Client: The target is a bacterial polymerase beta nucleotidyltransferase domain-containing protein.

Target sequence: MRISPYLQNLFKQIVSDKLPNAHIILFGSRVYDNKFGGDFDLAIKGNFKERDFKNMQTYFFKQLLLKDLDLPIDLINYNQTNGLFKQEINKGVEL

Starting minibinder sequence: MSKEEEILREAIRRLEKWQKEINVEVEFKDNKLTIRSNKNGEKTVKEAESDDPIELLDFLIAQLAQSEEMRSKREFLKDLLIEAEKEMREAQ

The two are predicted to dock like this:
């Protein structure tokens, strides 16, 4: 898994500010150590409505901007994914 | 016009200085904010609709902060957000 402990804790803190019981699953290229670059693919899993996810999403990118972090992040609402996509996400690592 | 709408429109006005350089157009009409970009012939459209202009401002800044088009202008985006939050605090 290619993510620093600092970023793991930061993403967990930012998401929990708006969705306190949500889980973050890192999936895609950053799961594999033999790949360079690529987006941080973060699936957000929990009991929340789409509006609450959108509110968290806006907050997330505002927080990164305020912290001067220019990171390629892709936030996914797990609750809005089909079964095939869920299979890919479920191969990831919970942060 | 509400104070919140004034804040949103001022942010859009300040962004207009850069729209040609960054190939991004922003429109606010009838409670809908539309962000149009055209990079290398690829056109994208991002929209939000809300009766709360601050929700639209937050959407605008967050979308631009994610965009490749605004990478060179992230300090400008940060300044827009900080000034808007300051004006909201002073209006309370």
């Amino acid at each position: 898994m290619r993510i620093s402990p600092y970023l793991q804790n930061l993403f967990k803190q930012i998401v929990s500010d708006k969705l306190p019981n949500a889980h973050i699953i890192l999936f895609g290229s950053r799961v594999y150590d033999n790949k360079f670059g690529g987006d941080f693919d973060l699936a957000i899993k929990g009991n929340f409505k789409e509006r609450d996810f959108k509110n968290m999403q806006t907050y997330f990118f505002k927080q990164l901007l305020l912290k001067d972090l220019d990171l390629p992040i892709d936030l996914i609402n797990y609750n809005q994914t089909n079964g095939l996509f869920k299979q890919e996400i479920n191969k990831g690592v919970e942060l | 016009m509400s104070k919140e709408e004034e804040i949103l429109r001022e942010a859009i006005r300040r962004l207009e200085k850069w729209q040609k350089e960054i190939n991004v157009e922003v429109e606010f009409k009838d409670n809908k904010l539309t962000i149009r970009s055209n990079k290398n012939g690829e056109k994208t459209v991002k929209e939000a609709e809300s009766d709360d202009p601050i929700e639209l401002l937050d959407f605008l800044i967050a979308q631009l902060a994610q965009s490749e088009e605004m990478r060179s202008k992230r300090e400008f985006l940060k300044d827009l957000l900080i000034e808007a939050e300051k004006e909201m605090r002073e209006a309370q």

Consultant: All the structures and binding effects we discuss are computed predictions, not measurements.

Client: For the first trial, I'd welcome your opinion on whether E75R/L77S pushes the binder's affinity up or down.

Consultant: Far down, by prediction, so the starting design remains the parent, the best so far and the base for new mutations. In it, binder Glu75 sits near the like-charged target Asp68, and binder Leu77 rests against target Leu65, both from helix 3. Arginine might relieve the repulsion, while serine gives up a nonpolar side chain. The variant has no reliable bound arrangement, though, and the two effects cannot be separated.

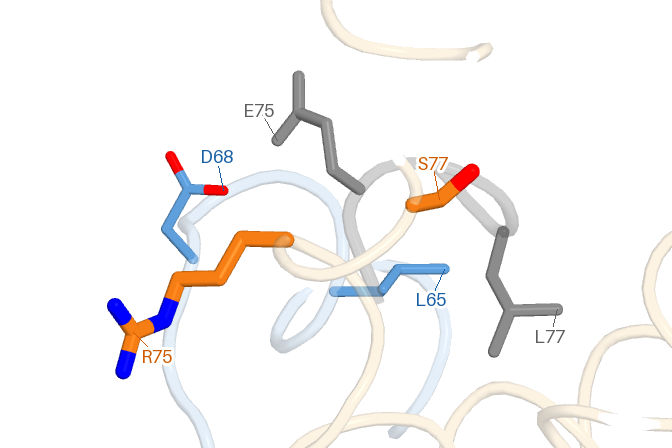
E75R/L77S overlaid on the parent's pose near target Leu65 and Asp68, with old side chains gray, new ones orange and target residues blue. Throughout, dashed lines are the polar contacts of just the one model drawn; some don't hold up in repeat predictions, and the text doesn't count them.

Client: Which direction does binding move with R74Q/L81H?

Consultant: Sharply downward in the model, which cannot place the variant with confidence. In the parent's helix 3, Arg74 lies against target Leu65, forms a salt bridge with target Asp70 and hydrogen-bonds to the backbone of target Leu69. Binder Leu81 nestles against target Lys62 and Leu66. Glutamine lacks the charge and histidine is more polar than leucine, so either could be responsible.

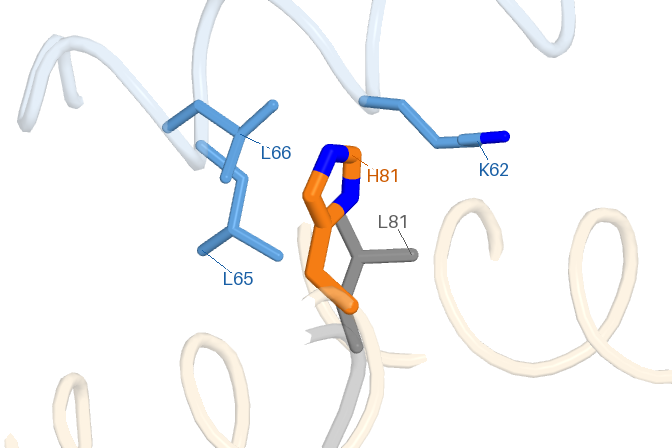
L81H overlaid on the parent's pose, with target Lys62, Leu65 and Leu66.

Client: Is the D58Y/L81E variant a poorer binder of the target than the parent?

Consultant: Yes, it is predicted to be far poorer, with no dependable docking. Tyrosine cannot keep the salt bridge from Asp58, in binder helix 2, to target Lys62. Glutamate puts a charge where binder Leu81 meets target Leu66. Both changes plausibly hurt.

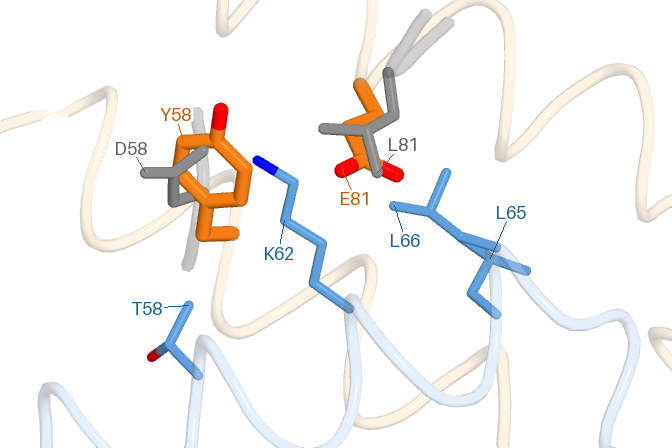
D58Y/L81E, with target Thr58, Lys62, Leu65 and Leu66.

Client: Would you say Q66E/E85R pushes affinity up or down?

Consultant: Down, and the computed drop is large. Gln66 in binder helix 2 leans on target Phe61, while Glu85 in helix 3 only grazes target Lys62. A negative charge may suit the aromatic ring poorly, and arginine may repel the lysine, but there is no trustworthy complex to confirm either idea.

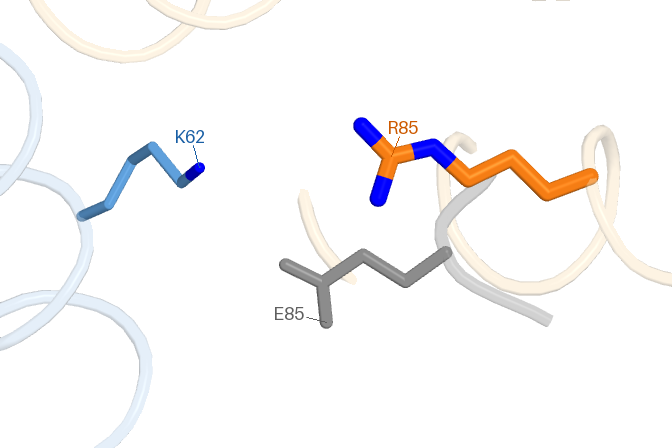
E85R overlaid on the parent's pose, with target Lys62.

Client: Which way does binding move with Q66G/R74V?

Consultant: Steeply downward, the prediction says, and the binder's placement becomes uncertain. Glycine removes the side chain that meets target Phe61 and may loosen binder helix 2. Valine has neither the reach nor the polar groups with which binder Arg74 holds target Asp70 and the Leu69 backbone.

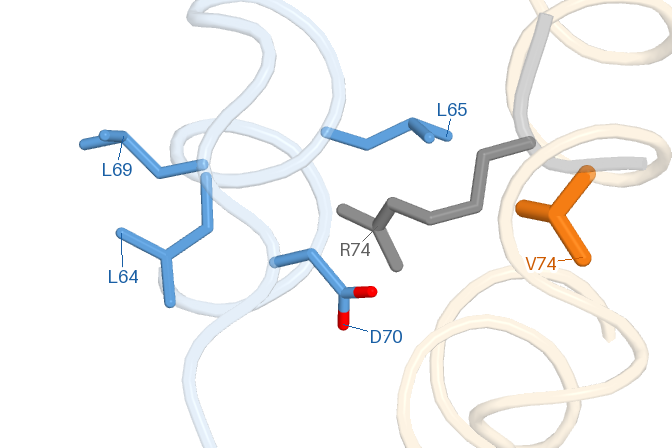
R74V overlaid on the parent's pose, with target Leu64, Leu65, Leu69 and Asp70.

Client: Is E55D/K78Y a poorer binder than the parent?

Consultant: Yes, much poorer as modelled, with no convincing bound position. Glu55 in binder helix 2 forms a salt bridge with target Arg51, which the shorter aspartate may not reach. Lys78 in helix 3 lies along target Leu65 and Leu66 and pairs its charge with target Asp68. Tyrosine could offer nonpolar surface there, but no positive charge.

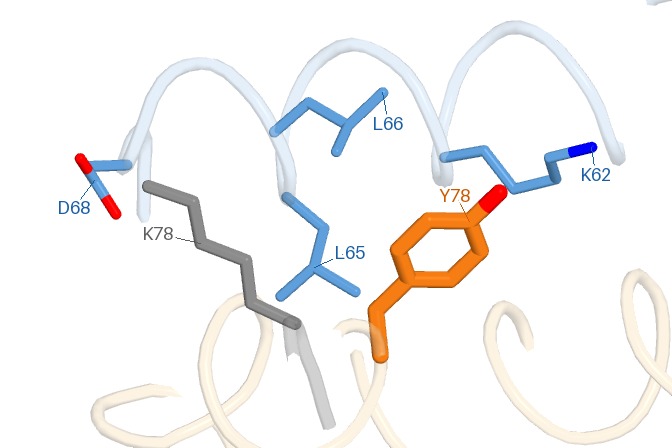
K78Y overlaid on the parent's pose, with target Lys62, Leu65, Leu66 and Asp68.

Client: In your opinion, does K32V/E55D push affinity up or down?

Consultant: Up, by prediction, and this variant becomes the parent. Binder position 32, in strand 2, has no lasting target contact before or after, and Asp55 loses the bridge to target Arg51. The contacts don't explain the gain, though valine generally suits strands. That bridge appears dispensable, which suggests K78Y is the main problem in the previous trial.

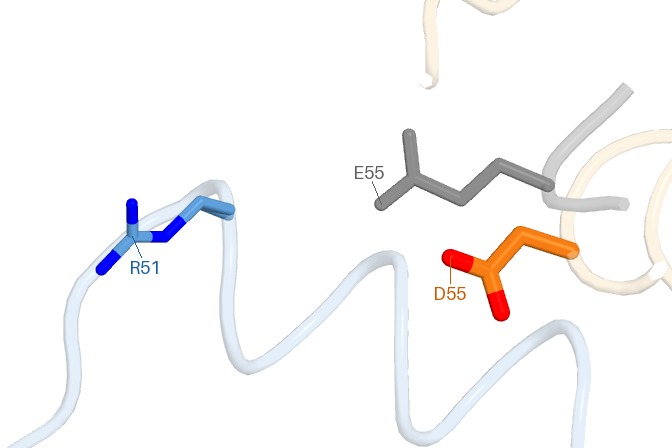
E55D, with target Arg51.

Client: Which direction does binding take with L81D?

Consultant: Far downward in the calculation, which finds no reliable complex. This mutation isolates binder position 81. Leucine can cover target Leu66 and the hydrocarbon stem of target Lys62, whereas aspartate is short and costly to bury. I infer a need for a nonpolar side chain, consistent with the trials involving histidine and glutamate here.

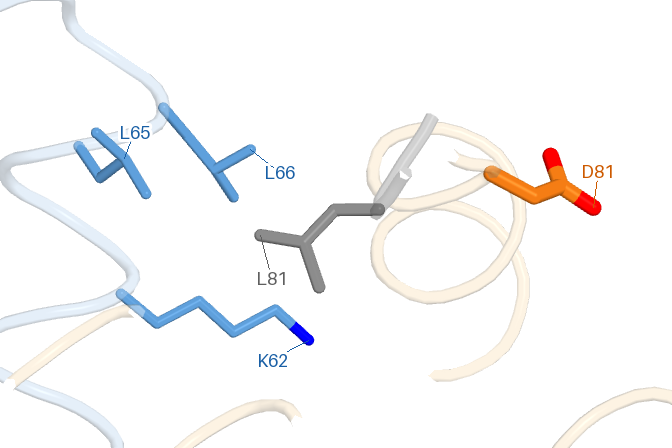
L81D, with target Lys62, Leu65 and Leu66.

Client: Is the D52N variant a poorer binder than the parent?

Consultant: No, it is predicted to be a better binder, and it is the new parent. This binder loop position makes no persistent contact with the target as either residue. The mutation removes a negative charge with little change in size, but no direct interaction accounts for the improvement.

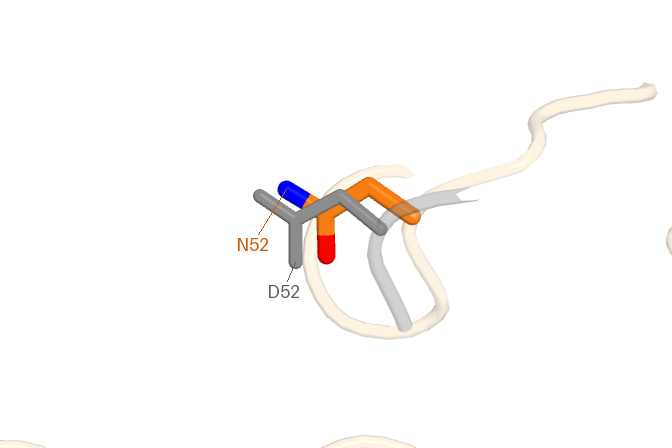
D52N, with no target residue close enough to draw.

Client: I'd welcome your view on whether A84M pushes affinity up or down.

Consultant: Down by a wide margin, as computed. Neither alanine nor methionine at this site in binder helix 3 steadily touches the target. Binder Glu75 is no longer close to target Asp68, which should hardly hurt, so the contacts leave the loss unexplained. Perhaps the larger side chain disturbs how the helix sits.

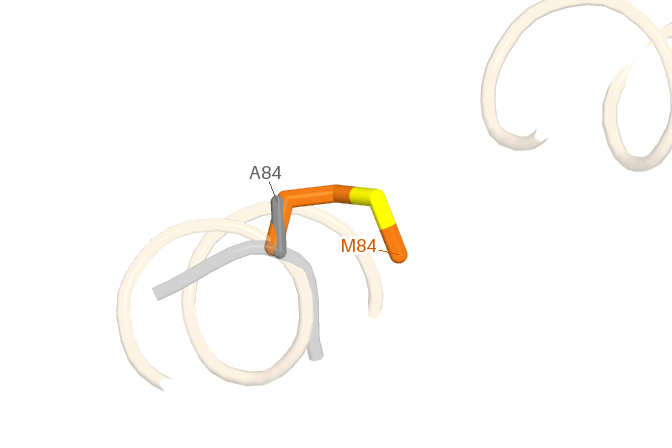
A84M, with no target residue within drawing range.

Client: Where does binding move with S2T/W18K?

Consultant: Nowhere; predicted binding stays about flat, and the parent is kept. Binder position 2 is in a loop and position 18 in helix 1. Neither engages the target before or after, which may be why even replacing tryptophan with lysine matters so little.

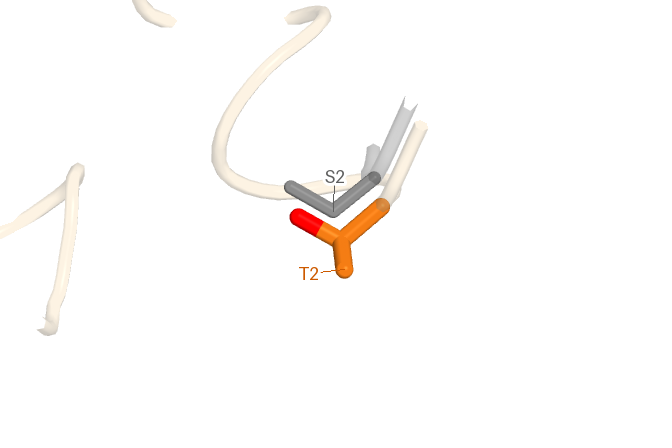
S2T, with no target residue near enough to show.

Client: Does Q19L/N40K make a poorer binder than the parent?

Consultant: No, a better one in the model, and both mutations carry forward. Binder positions 19, in helix 1, and 40, in a loop, have no stable target contact in either version. Leucine favors helices and lysine adds positive charge, so an indirect effect is possible, but neither can be credited alone.

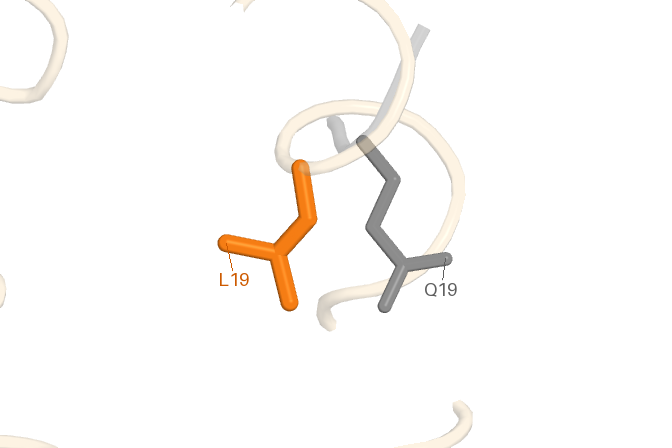
Q19L, with no target residue close enough to appear.

Client: Do you expect S2T/K39I to push affinity up or down?

Consultant: Neither direction, it seems from the prediction, so the parent stays. Threonine in the binder's opening loop and isoleucine in strand 2 form no lasting contact with the target, just like the residues they replace.

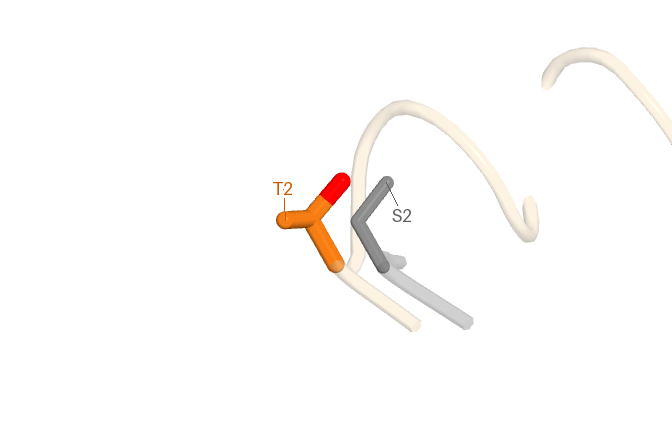
S2T, again with no target residue in drawing range.

Client: Which direction does binding move with F59E/L77W?

Consultant: Strongly downward, as modelled. In this parent, Phe59 in helix 2 only brushes target Thr58, and Leu77 now only brushes target Leu65. The new glutamate hydrogen-bonds to that threonine, and the tryptophan settles against that leucine. However, binder Lys78 and Leu81 both lose their hold on target Leu66. Target Lys62 gains a salt bridge with binder Glu85 but also a like-charged neighbor in binder Arg89. The new contacts may come at the price of shifting the binder off more valuable ones.

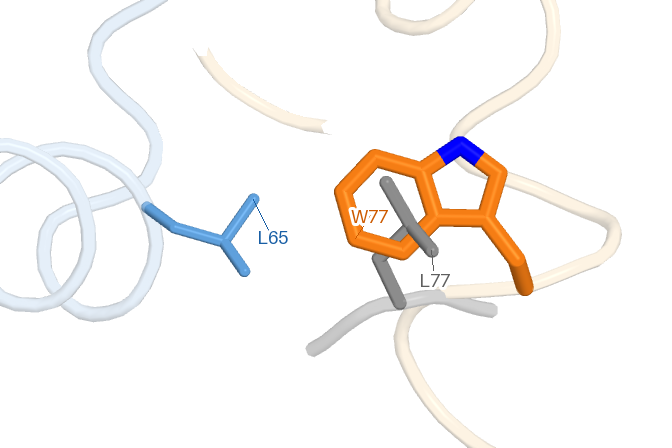
L77W, with target Leu65.

Client: Is the F59L variant a poorer binder than the parent?

Consultant: Yes, a poorer binder by prediction, though the drop is less severe. Leucine, like phenylalanine, only skims target Thr58, so the contacts offer no explanation. The aromatic ring may help support the binder's own structure.

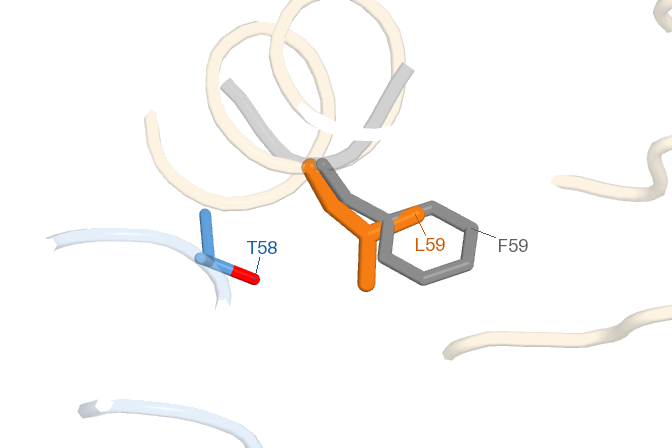
F59L, with target Thr58.

Client: What is your opinion of R74Y/I82M: affinity up or down?

Consultant: Far down, according to the model. Binder Tyr74 hydrogen-bonds to the target backbone at Leu64, Leu65 and Leu69 and still touches target Asp70, but the salt bridge is gone. Binder position 82, in helix 3, has only glancing contact with target Leu66 either way. Elsewhere, binder Gln63 gains a hydrogen bond to target Gln57 and binder Glu85 a salt bridge to target Lys62, while binder Lys78 comes away from target Leu66. The additions apparently fail to make up for the lost charge pair and leucine contact.

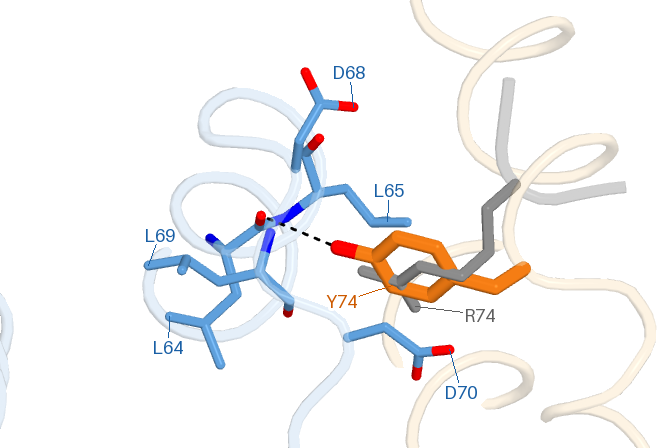
R74Y, with target Leu64, Leu65, Asp68, Leu69 and Asp70.

Client: Which way does binding go with K78W/L81E?

Consultant: Downward, with a large predicted loss and no credible bound arrangement. The parent's Lys78 lies against target Leu65, Leu66 and Asp68, and bulky, neutral tryptophan cannot reproduce its salt bridge to that aspartate. Glutamate again puts a charge where binder Leu81 covers target Lys62 and Leu66. Either mutation might be enough.

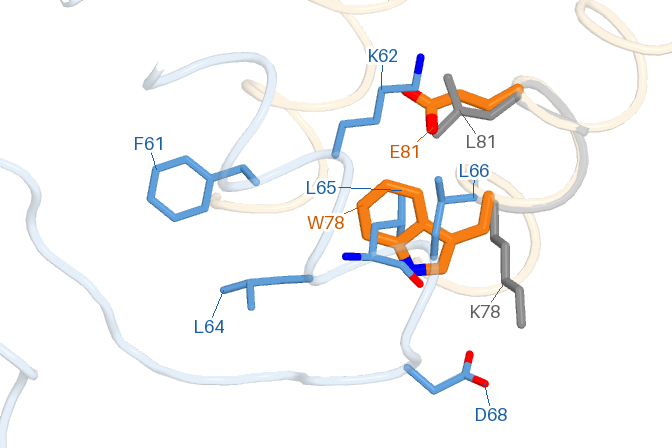
K78W/L81E overlaid on the parent's pose, with target Phe61, Lys62, Leu64, Leu65, Leu66 and Asp68.

Client: Is F28Y/S67N a poorer binder than the parent?

Consultant: No, it is computed to be roughly equivalent, and the parent is retained. Both are modest substitutions, in binder strand 1 and a loop respectively, and neither position holds a steady contact with the target before or after.

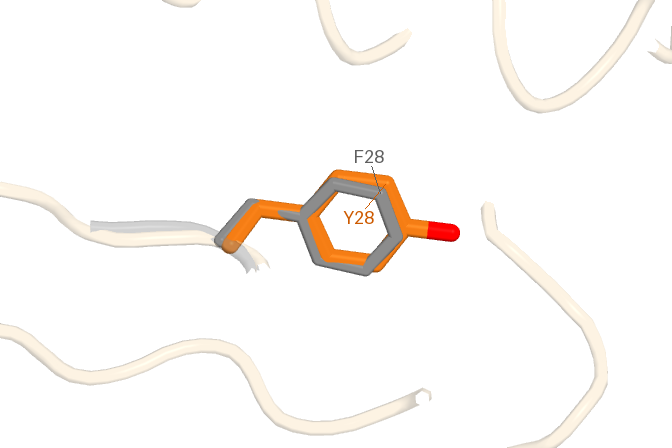
F28Y, with no target residue near enough to draw.

Client: Which design comes out best overall?

Consultant: The one carrying Q19L/K32V/N40K/D52N/E55D, which is predicted to bind far better than the start, with a confidently modelled interface.

Its sequence is: MSKEEEILREAIRRLEKWLKEINVEVEFKDNVLTIRSNKKGEKTVKEAESDNPIDLLDFLIAQLAQSEEMRSKREFLKDLLIEAEKEMREAQ

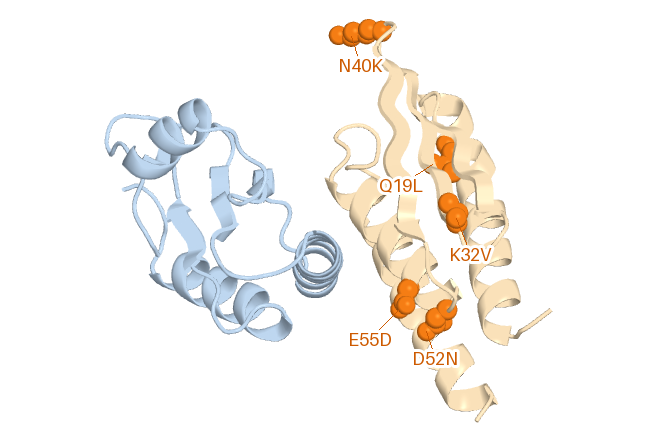
The whole final complex, with the target pale blue, the binder pale orange and side chains that differ from the start as orange spheres.

Client: What does this target want from a binder?

Consultant: The predictions favor covering the target's helical patch around Phe61, Leu65 and Leu66 while pairing with its charges at Lys62, Asp68 and Asp70. On binder helix 3, that means nonpolar leucine at 81, the best-supported choice, and long, positive side chains at 74 and 78, which reach both the leucine patch and the aspartates. On binder helix 2, Asp58 pairs with target Lys62 and neutral Gln66 rests on target Phe61. The evidence for binder positions 58, 66, 74 and 78 comes only from paired mutations. Binder Ala62 against target Thr58 and binder Arg71 paired with target Asp70 also belong to the interface, but are untested.

The predictions disfavor polar or acidic residues at binder position 81, loss of positive charge at 74 or 78, methionine at 84 and the replacements tried for Phe59 and Leu77. They also disfavor variants that gain contacts while pulling away from target Leu66. None of the retained substitutions steadily touches the target, so what the predictions favor is keeping the central contacts intact and seeking gains elsewhere in the binder.